# Designing an antibody Fv against a STAS domain-containing protein from Insolitispirillum peregrinum

Target sequence: MVEINRSGTEIRLTFDRRQTLAEAEQTKDHLMAALSAGDVQTVWLDCMPTDEMDISFLQLLLAARKMGQARGIAVSLTAPATDALADTLARAGLARPGDGGKGWFDSFWAGGQG

Starting Fv, numbered sequentially along each chain (H: heavy, L: light, target residues unprefixed): VH: QVQLQESGPGLVKPSETLSLTCTVSGGSISYSYDILGWIRQPPGKGLEWIGSITATGSTDYNPSLKSRVTISVDTSKNQFSLKMNSMTAADTAVYYCARLVRRRVFGFPGAHSILVKYWGQGTLVTVSS VL: QSALTQPPSVSGAPGQRVAISCTGSSALIGPSNYVHWYQQLPRTAPKLLIYGTSRRFSGVPDRFSGSQSGTSASLVITGLQPEDEADYFCQSYDRSLSAIVFGTGTKVTVL

Co-folded model of the target and the binder:
């Protein structure tokens, strides 16, 4: 399930507890609707409630970012990837090694930092 | 799921230093954006934030406690700790470790907030002479 | 001084609506600053209830809702249940002090 909120030229999508391949078509439809809405400059992705996910969710978020770039719409996370999202990224090989703290090869996952 | 468990002594003498450790399980605290914190609650009273630390060691402390508090992190052990000097009876409280999240404010891209996503079970620390 | 003030207690019968206010300075509550809410059941740790002023966290029933206006935030419980008897705390973040600020707490009693 995906909840949609709009404030002016900004849309926030809030993803529910589970975002796996089983939910992927519905999640894709909500992402596409947000990116196709008129007069949108920014789409925010809120993964705070999501605690179960697979690589299909990561692929959908990256595809949304790429489509946003093509349409002049900024797509960003509301917060840096932590918890379930960070663990999923690490298992997919997307975490950059570090001795004081791991980052992400793609700064998209650093969201919230501005 | 991410779980946090406090450990340390339940009894501390006045003027001594409290030392607590939080062990995190079901998730990692090794990412640079992970934020961890300590919060306390005197019996029958409200919540007081003590301080926070990132996985890279950057700290913020409650100004009223800053002079006697040190928070540290050991990402290799998935642990972080609290030291509080010069304990008094007023410091008797349940101490919680916590997983925090920094997030942007929707509609205000230059603004952020920090909140507590997960709480530990809490450990009672009594300061008694 | 950074403070969030809540009423010490509110009460209601099962099925009724209760509201808990949280008031503070414009540095703590305003259009660019969220209020978060925590529920603390008797003899347990607090848990996240509402984040970002109005968003329910995972597993929170939809009878809980949050809002803010001016320098005040509100937590509303509709259809009050016996298991809602708990302490409730609001929380904000003071960006100028890099400080987490909790409200004074409200005990909800189910009559």
């Amino acid at each position: 399930m995906v909840e949609i909120n709009r404030s002016g030229t900004e849309i926030r999508l809030t993803f529910d507890r589970r975002q796996t391949l089983a939910e992927a078509e519905q999640t894709k439809d909500h992402l596409m609707a947000a990116l196709s809405a008129g007069d949108v400059q920014t789409v925010w992705l809120d993964c705070m409630p999501t605690d179960e996910m697979d690589i299909s969710f990561l692929q959908l978020l990256l595809a949304a970012r790429k489509m946003g770039q093509a349409r002049g719409i900024a797509v960003s996370l509301t917060a840096p990837a932590t918890d379930a999202l960070a663990d999923t990224l690490a298992r997919a090989g997307l975490a950059r090694p570090g001795d004081g703290g791991k980052g992400w090869f793609d700064s998209f996952w650093a969201g919230g930092q501005g | 799921q991410v779980q946090l468990q406090e450990s340390g002594p339940g009894l501390v003498k006045p003027s001594e230093t409290l030392s607590l450790t939080c062990t995190v399980s079901g998730g990692s605290i090794s990412y640079s954006y992970d934020i961890l914190g300590w919060i306390r609650q005197p019996p029958g009273k409200g919540l007081e934030w003590i301080g926070s630390i990132t996985a890279t060691g950057s700290t913020d402390y409650n100004p009223s406690l800053k002079s006697r508090v040190t928070i540290s992190v050991d990402t290799s052990k998935n642990q972080f700790s609290l030291k509080m000097n010069s304990m008094t009876a007023a410091d008797t409280a349940v101490y919680y470790c916590a997983r925090l999240v920094r997030r942007r404010v929707f509609g205000f891209p230059g603004a952020h907030s920090i909140l507590v996503k997960y709480w530990g079970q809490g450990t009672l620390v009594t300061v008694s002479s | 001084q950074s403070a969030l003030t809540q009423p010490p207690s509110v009460s209601g019968a099962p099925g009724q609506r209760v509201a808990i206010s949280c008031t503070g300075s414009s540095a703590l509550i305003g259009p660019s600053n969220y209020v978060h809410w925590y529920q603390q059941l008797p003899r347990t740790a607090p848990k996240l209830l509402i984040y970002g002023t109005s968003r329910r966290f995972s597993g929170v029933p939809d009878r809980f809702s949050g809002s803010q206006s001016g320098t005040s935030a509100s937590l509303v419980i509709t259809g009050l249940q016996p298991e809602d008897e708990a302490d409730y705390f609001c929380q904000s973040y003071d960006r100028s002090l890099s400080a987490i600020v909790f409200g004074t707490g409200t005990k909800v009693t189910v009559l």

All structures and binding effects here are predicted by computation, and none is an experimental finding.

## CDR-H3 and the light-chain framework

Round 1. Is H:R104D predicted to out-bind the parent, our starting design?

Result: No, it ties, and the parent stays. H:Arg104 rests against target Trp44, whereas aspartate touches Thr78 and Gln113. Both form a main-chain hydrogen bond with Thr78, which may be why the charge reversal is tolerated.

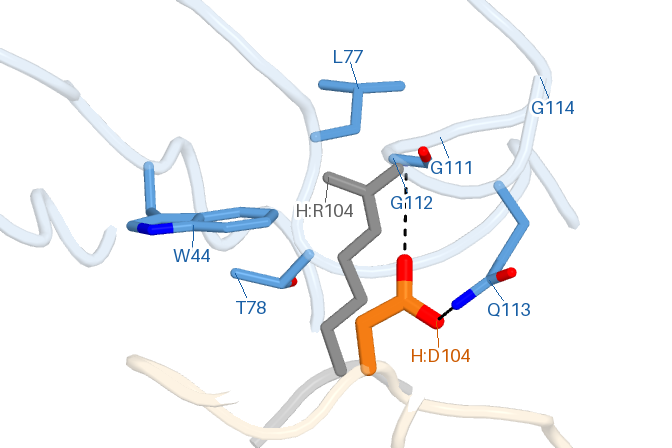
H:R104D near target Trp44, Thr78 and Gln113, with the old side chain gray, the new one orange and target residues blue. Throughout, dashed lines are the polar contacts of just the one model drawn; the description keeps to bonds found in a majority of the models.

Round 2. Would swapping the parent for H:R102M improve predicted binding?

Result: No, it is a lateral change and is set aside. H:Arg102 only grazes target Ala79, Pro80 and Gln113, so there seems little to lose. Methionine settles against Pro80 and H:Arg104 gains a hydrogen bond to the Gly111 backbone, without net benefit.

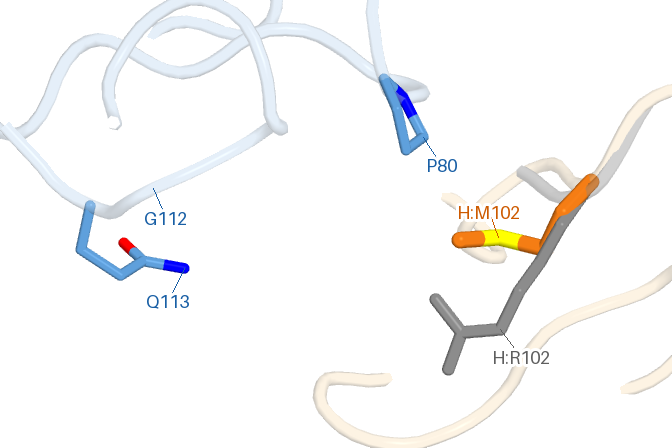
H:R102M beside target Pro80 and Gln113.

Round 3. Is L:Y51R worth synthesizing for tighter binding?

Result: No, it is predicted to bind worse. Framework residue L:Tyr51 hydrogen-bonds to target Asp46 and lies against Asp46, Met48 and Pro49. Arginine keeps the last two contacts, and both it and L:Arg55 form salt bridges with Asp46. A flat ring may suit this partly nonpolar patch better than another charge does.

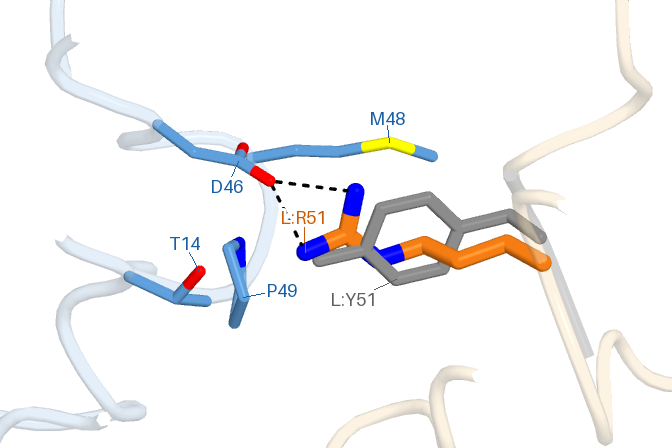
L:Y51R with target Asp46, Met48 and Pro49.

Round 4. Can H:G107L out-bind the parent in the model?

Result: Yes, it can, and it becomes the parent. In CDR-H3, H:Gly107 offers target Glu10 a backbone hydrogen bond, while leucine lays a side chain against Ser7 and Glu10. L:Ser58 loses its bond to the Pro49 backbone, but H:Arg102 gains one to Gln113, and H:Arg104 bonds to Ser76 and the Gly111 backbone. Added surface contact and a better-seated loop may both help.

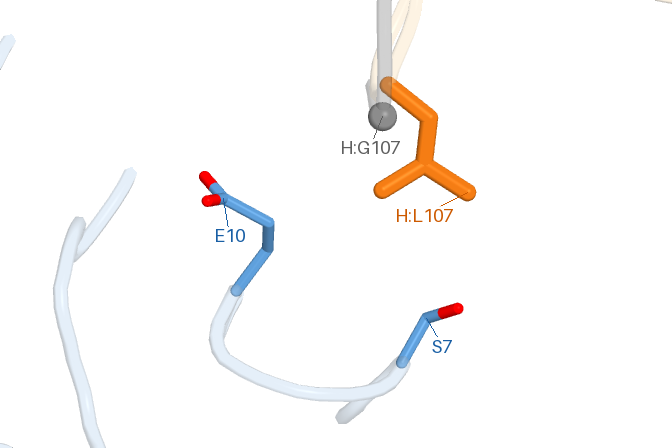
H:G107L beside target Ser7 and Glu10.

## The heavy-chain loops and CDR-L2

Round 5. Would replacing the parent with H:S32T improve modelled binding?

Result: Yes, it is an improvement and is carried forward. In CDR-H1, H:Ser32 hydrogen-bonds to the backbone of target Lys102. Threonine keeps those bonds and adds one to the Gly101 backbone, while L:Ser58 regains its bond to Pro49. Branching may hold the hydroxyl in a more useful orientation.

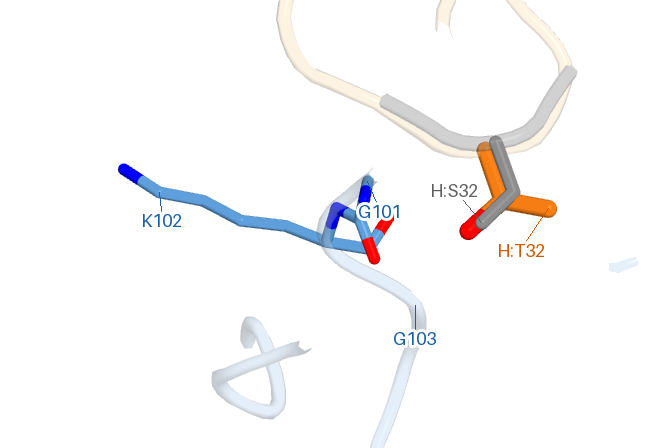
H:S32T with target Gly101, Lys102 and Gly103.

Round 6. Is H:R102M worth making on this parent?

Result: No, it is now expected to bind worse. H:Arg102 at this stage touches and hydrogen-bonds to target Gln113. Methionine trades that for contact with Pro80, and H:Tyr33 also leaves Gln113. The substitution probably costs more than in round 2 because arginine now has a partner.

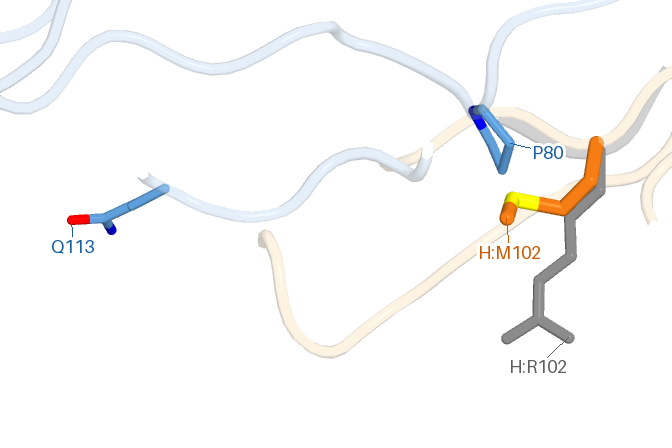
H:R102M between target Pro80 and Gln113.

Round 7. Is the reversion H:L107G predicted to out-bind the parent?

Result: No, it falls short, so leucine stays. Its contacts with target Ser7 and Glu10 shrink to a brush with Glu10. H:Phe106 picks up Ser7, but H:Pro109 leaves Trp44 and H:Arg102 loses its close fit against Gln113. This supports the idea that leucine helps seat the whole loop.

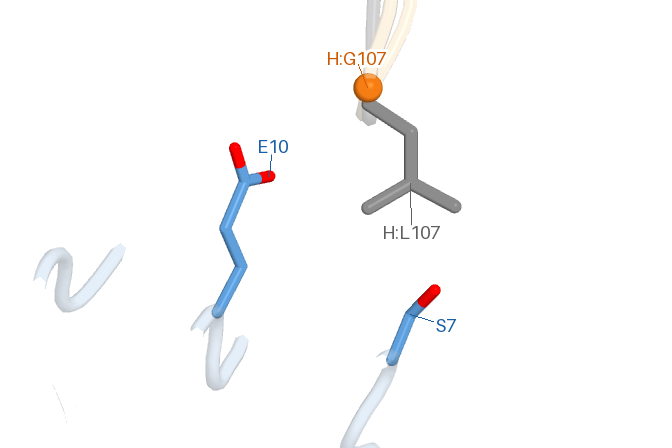
H:L107G near target Ser7 and Glu10.

Round 8. Would trading the parent for L:F57K improve computed binding?

Result: No, it is a setback. In CDR-L2, L:Phe57 covers target Met48 and Pro49, whereas lysine finds no lasting contact. L:Tyr51 also loses its hold on Asp46 and Pro49. The ring likely both shields this nonpolar surface and supports the tyrosine.

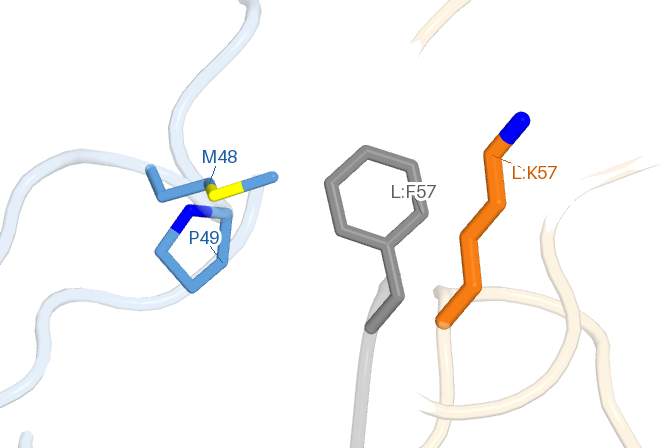
L:F57K near target Met48 and Pro49.

## CDR-H1 and CDR-H3

Round 9. Is H:G27E worth synthesizing for a tighter complex?

Result: No, its predicted binding is far worse. H:Gly27 hardly reaches target Asp87. Glutamate hydrogen-bonds to the Ala84 backbone but presses its negative charge against Asp83 and Asp87, and repulsion probably outweighs the new bond.

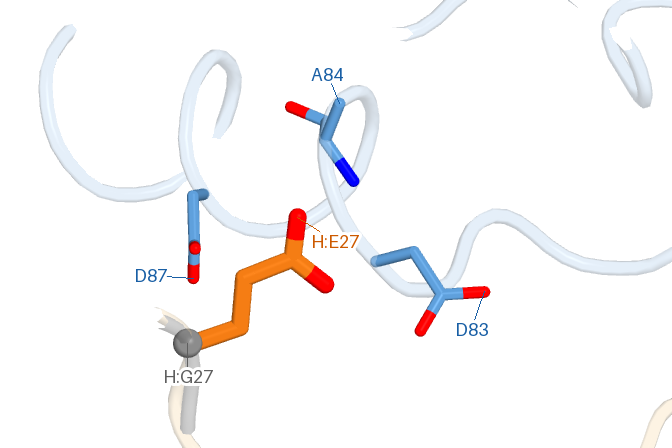
H:G27E among target Asp83, Ala84 and Asp87.

Round 10. Can H:R103P beat the parent's modelled binding?

Result: No, it falls short. H:Arg103 forms a salt bridge with target Asp46, while proline only skims Thr78 and Ala79. H:Arg102 and H:Tyr33 also lose Gln113. Proline offers little reach, and its rigid backbone may distort the loop.

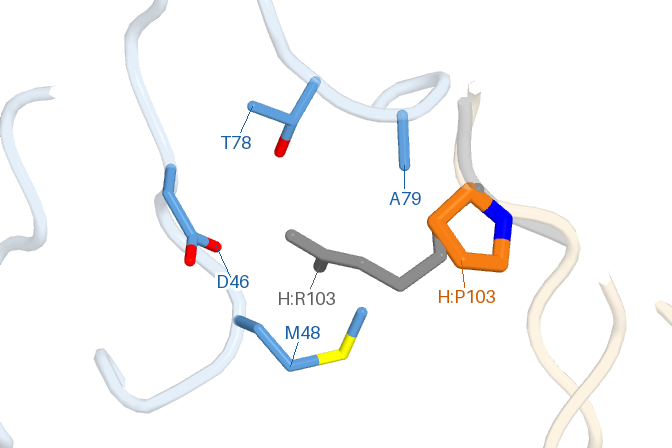
H:R103P near target Asp46, Thr78 and Ala79.

Round 11. Would exchanging the parent for H:Y31F improve predicted binding?

Result: No, it is a sideways move and is not kept. Like H:Tyr31, phenylalanine contacts target Ala86, Ala90, Lys102 and Trp104, but it lacks the hydrogen bond to Asp87. The hydroxyl appears dispensable.

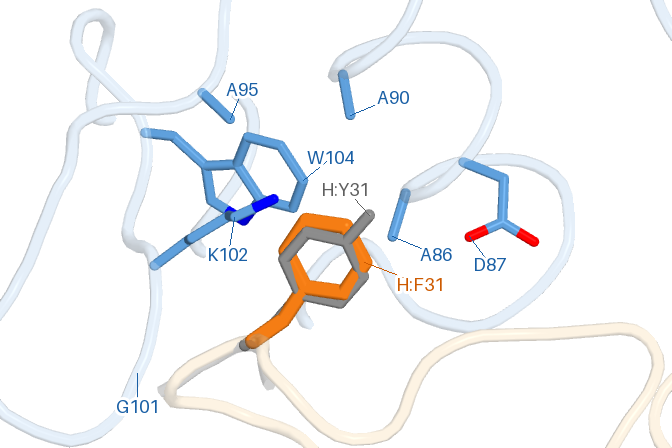
H:Y31F with target Ala86, Asp87, Ala90, Lys102 and Trp104.

Round 12. Is H:F106L worth making for stronger binding?

Result: Probably not, as predicted binding looks unchanged. H:Phe106 spans target Glu10, Ile11, Arg12 and Trp44. Leucine keeps the last two and adds Thr78, suggesting that either hydrophobic side chain serves. H:Arg102 and H:Tyr33 lose Gln113 without a net penalty, so those contacts alone do not decide an outcome.

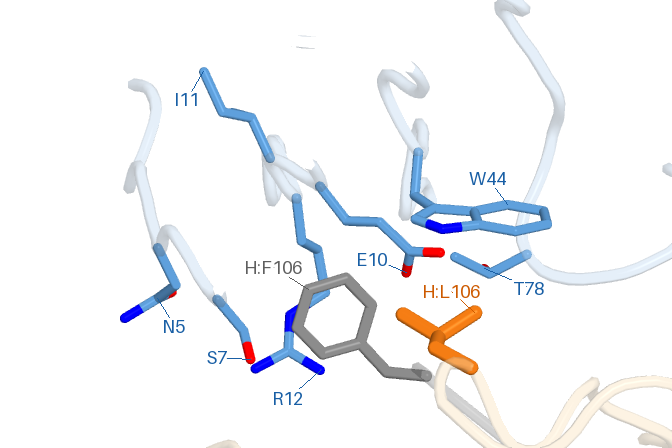
H:F106L with target Glu10, Ile11, Arg12, Trp44 and Thr78.

Round 13. Is H:Y33R expected to out-bind the parent?

Result: No, it falls behind. H:Tyr33 lies against target Pro80, Ala110 and Gln113. Arginine keeps Pro80 and hydrogen-bonds to Gln113 and the Ala110 backbone. However, H:Tyr31 loses Asp87 and Ala90, and H:Thr32 loses its bond to Gly101. The ring may position CDR-H1 better than a flexible chain can.

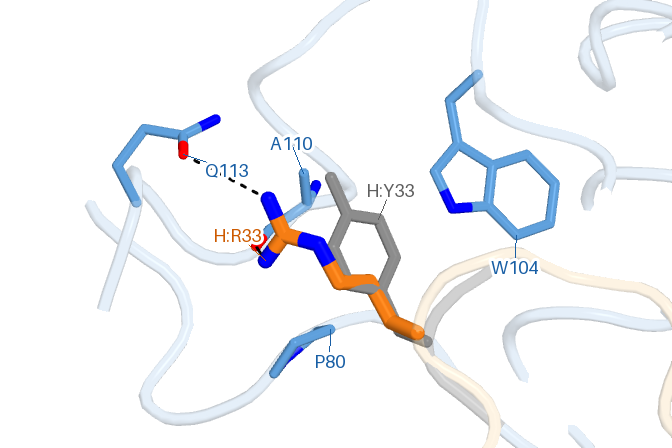
H:Y33R with target Pro80, Ala110 and Gln113.

Round 14. Would moving from the parent to H:V101R improve computed binding?

Result: No, it is a large setback. H:Val101 sits against target Met48. Arginine retains that contact, hydrogen-bonds to Thr82 and pairs with Asp83, but H:Arg99 loses its own salt bridge to Asp83, and contacts with Gln113 weaken. The long, charged side chain seems to displace an existing pairing while crowding a site suited to valine.

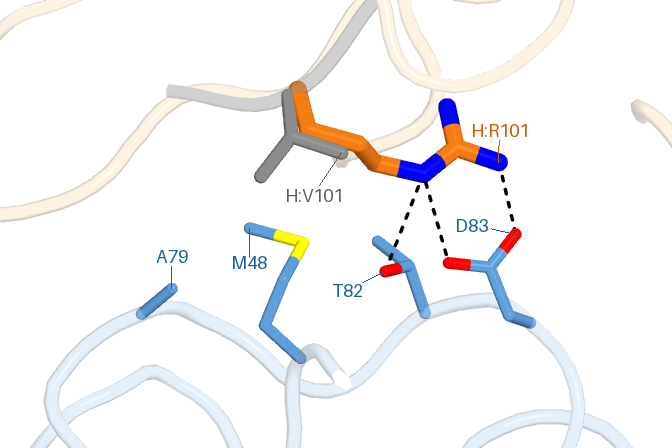
H:V101R with target Met48, Thr82 and Asp83.

Round 15. Is H:R103M worth synthesizing if the goal is tighter binding?

Result: Yes, it is predicted to bind better and becomes the parent. Methionine gives up H:Arg103's salt bridge with target Asp46 and nestles against Met48 and Thr78. H:Arg102 gains a backbone hydrogen bond with Gln113, and H:Tyr118 reaches Asp83. Since proline also removes the salt bridge, the gain likely comes from a flexible, nonpolar chain long enough to fill the site.

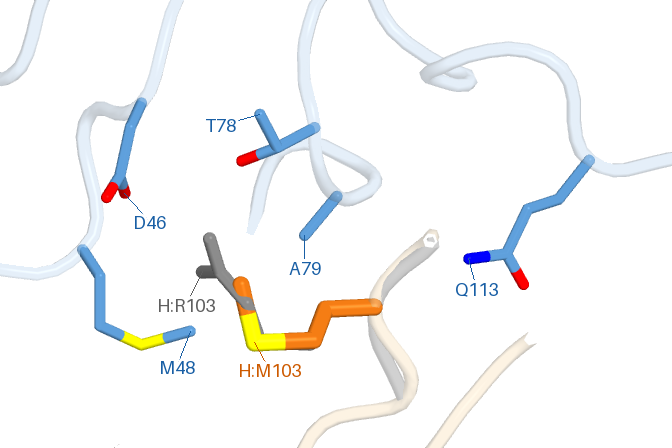
H:R103M with target Asp46, Met48 and Thr78.

Round 16. Can H:Y31N out-bind the parent, as modelled?

Result: No, it ties, and tyrosine stays. H:Tyr31 contacts target Ala86, Lys102 and Trp104, while asparagine only brushes Gly101 through Trp104. H:Thr32 loses its bond to Gly101, and H:Arg102 its backbone bond and close fit with Gln113. The contacts do not explain why this costs so little.

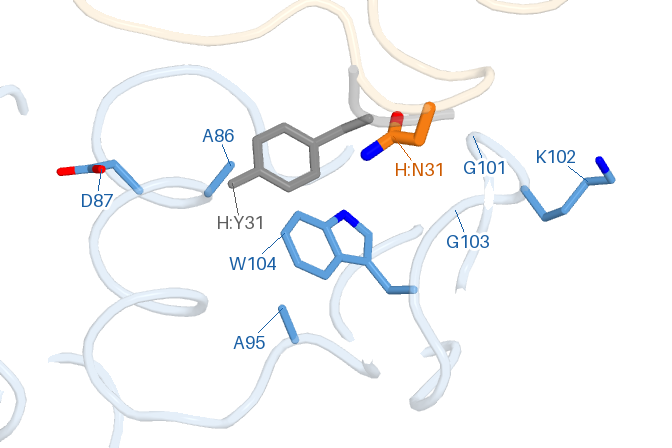
H:Y31N near target Ala86, Gly101, Lys102 and Trp104.

## The whole interface

The best design carries H:S32T+H:R103M+H:G107L. It is predicted to bind far better than the starting Fv, and its interface is modelled with confidence.

Final sequence: VH: QVQLQESGPGLVKPSETLSLTCTVSGGSISYTYDILGWIRQPPGKGLEWIGSITATGSTDYNPSLKSRVTISVDTSKNQFSLKMNSMTAADTAVYYCARLVRMRVFLFPGAHSILVKYWGQGTLVTVSS VL: QSALTQPPSVSGAPGQRVAISCTGSSALIGPSNYVHWYQQLPRTAPKLLIYGTSRRFSGVPDRFSGSQSGTSASLVITGLQPEDEADYFCQSYDRSLSAIVFGTGTKVTVL

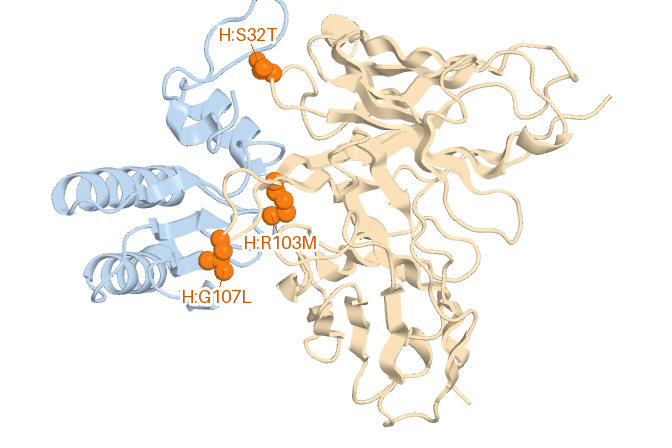
The final complex, with the target pale blue, the binder pale orange and side chains that differ from the start as orange spheres.

What does this target want from a binder?

The predictions favor nonpolar cover around target Met48 and Pro49: compact H:Val101, flexible H:Met103, and the rings of L:Tyr51 and L:Phe57. Toward the target's N-terminal strands, they favor leucine over glycine at H:107 and accept phenylalanine or leucine at H:106. In CDR-H1, they prefer H:Thr32 bonding to the Gly101 and Lys102 backbone, and H:Tyr33 against Pro80 and Ala110.

H:Arg102 appears worth keeping once it engages Gln113. H:Arg99 and H:Lys117 pair with Asp83, and L:Arg55 with Glu3, though none of these is tested by substitution. H:31 and H:104 tolerate the changes tried, despite their contacts.

The predictions argue most strongly against an acid at H:27, beside Asp83 and Asp87, and an arginine at H:101. They also disfavor proline at H:103 and positive side chains in place of the rings at H:33, L:51 and L:57. On this surface, a new salt bridge does not by itself improve predicted binding.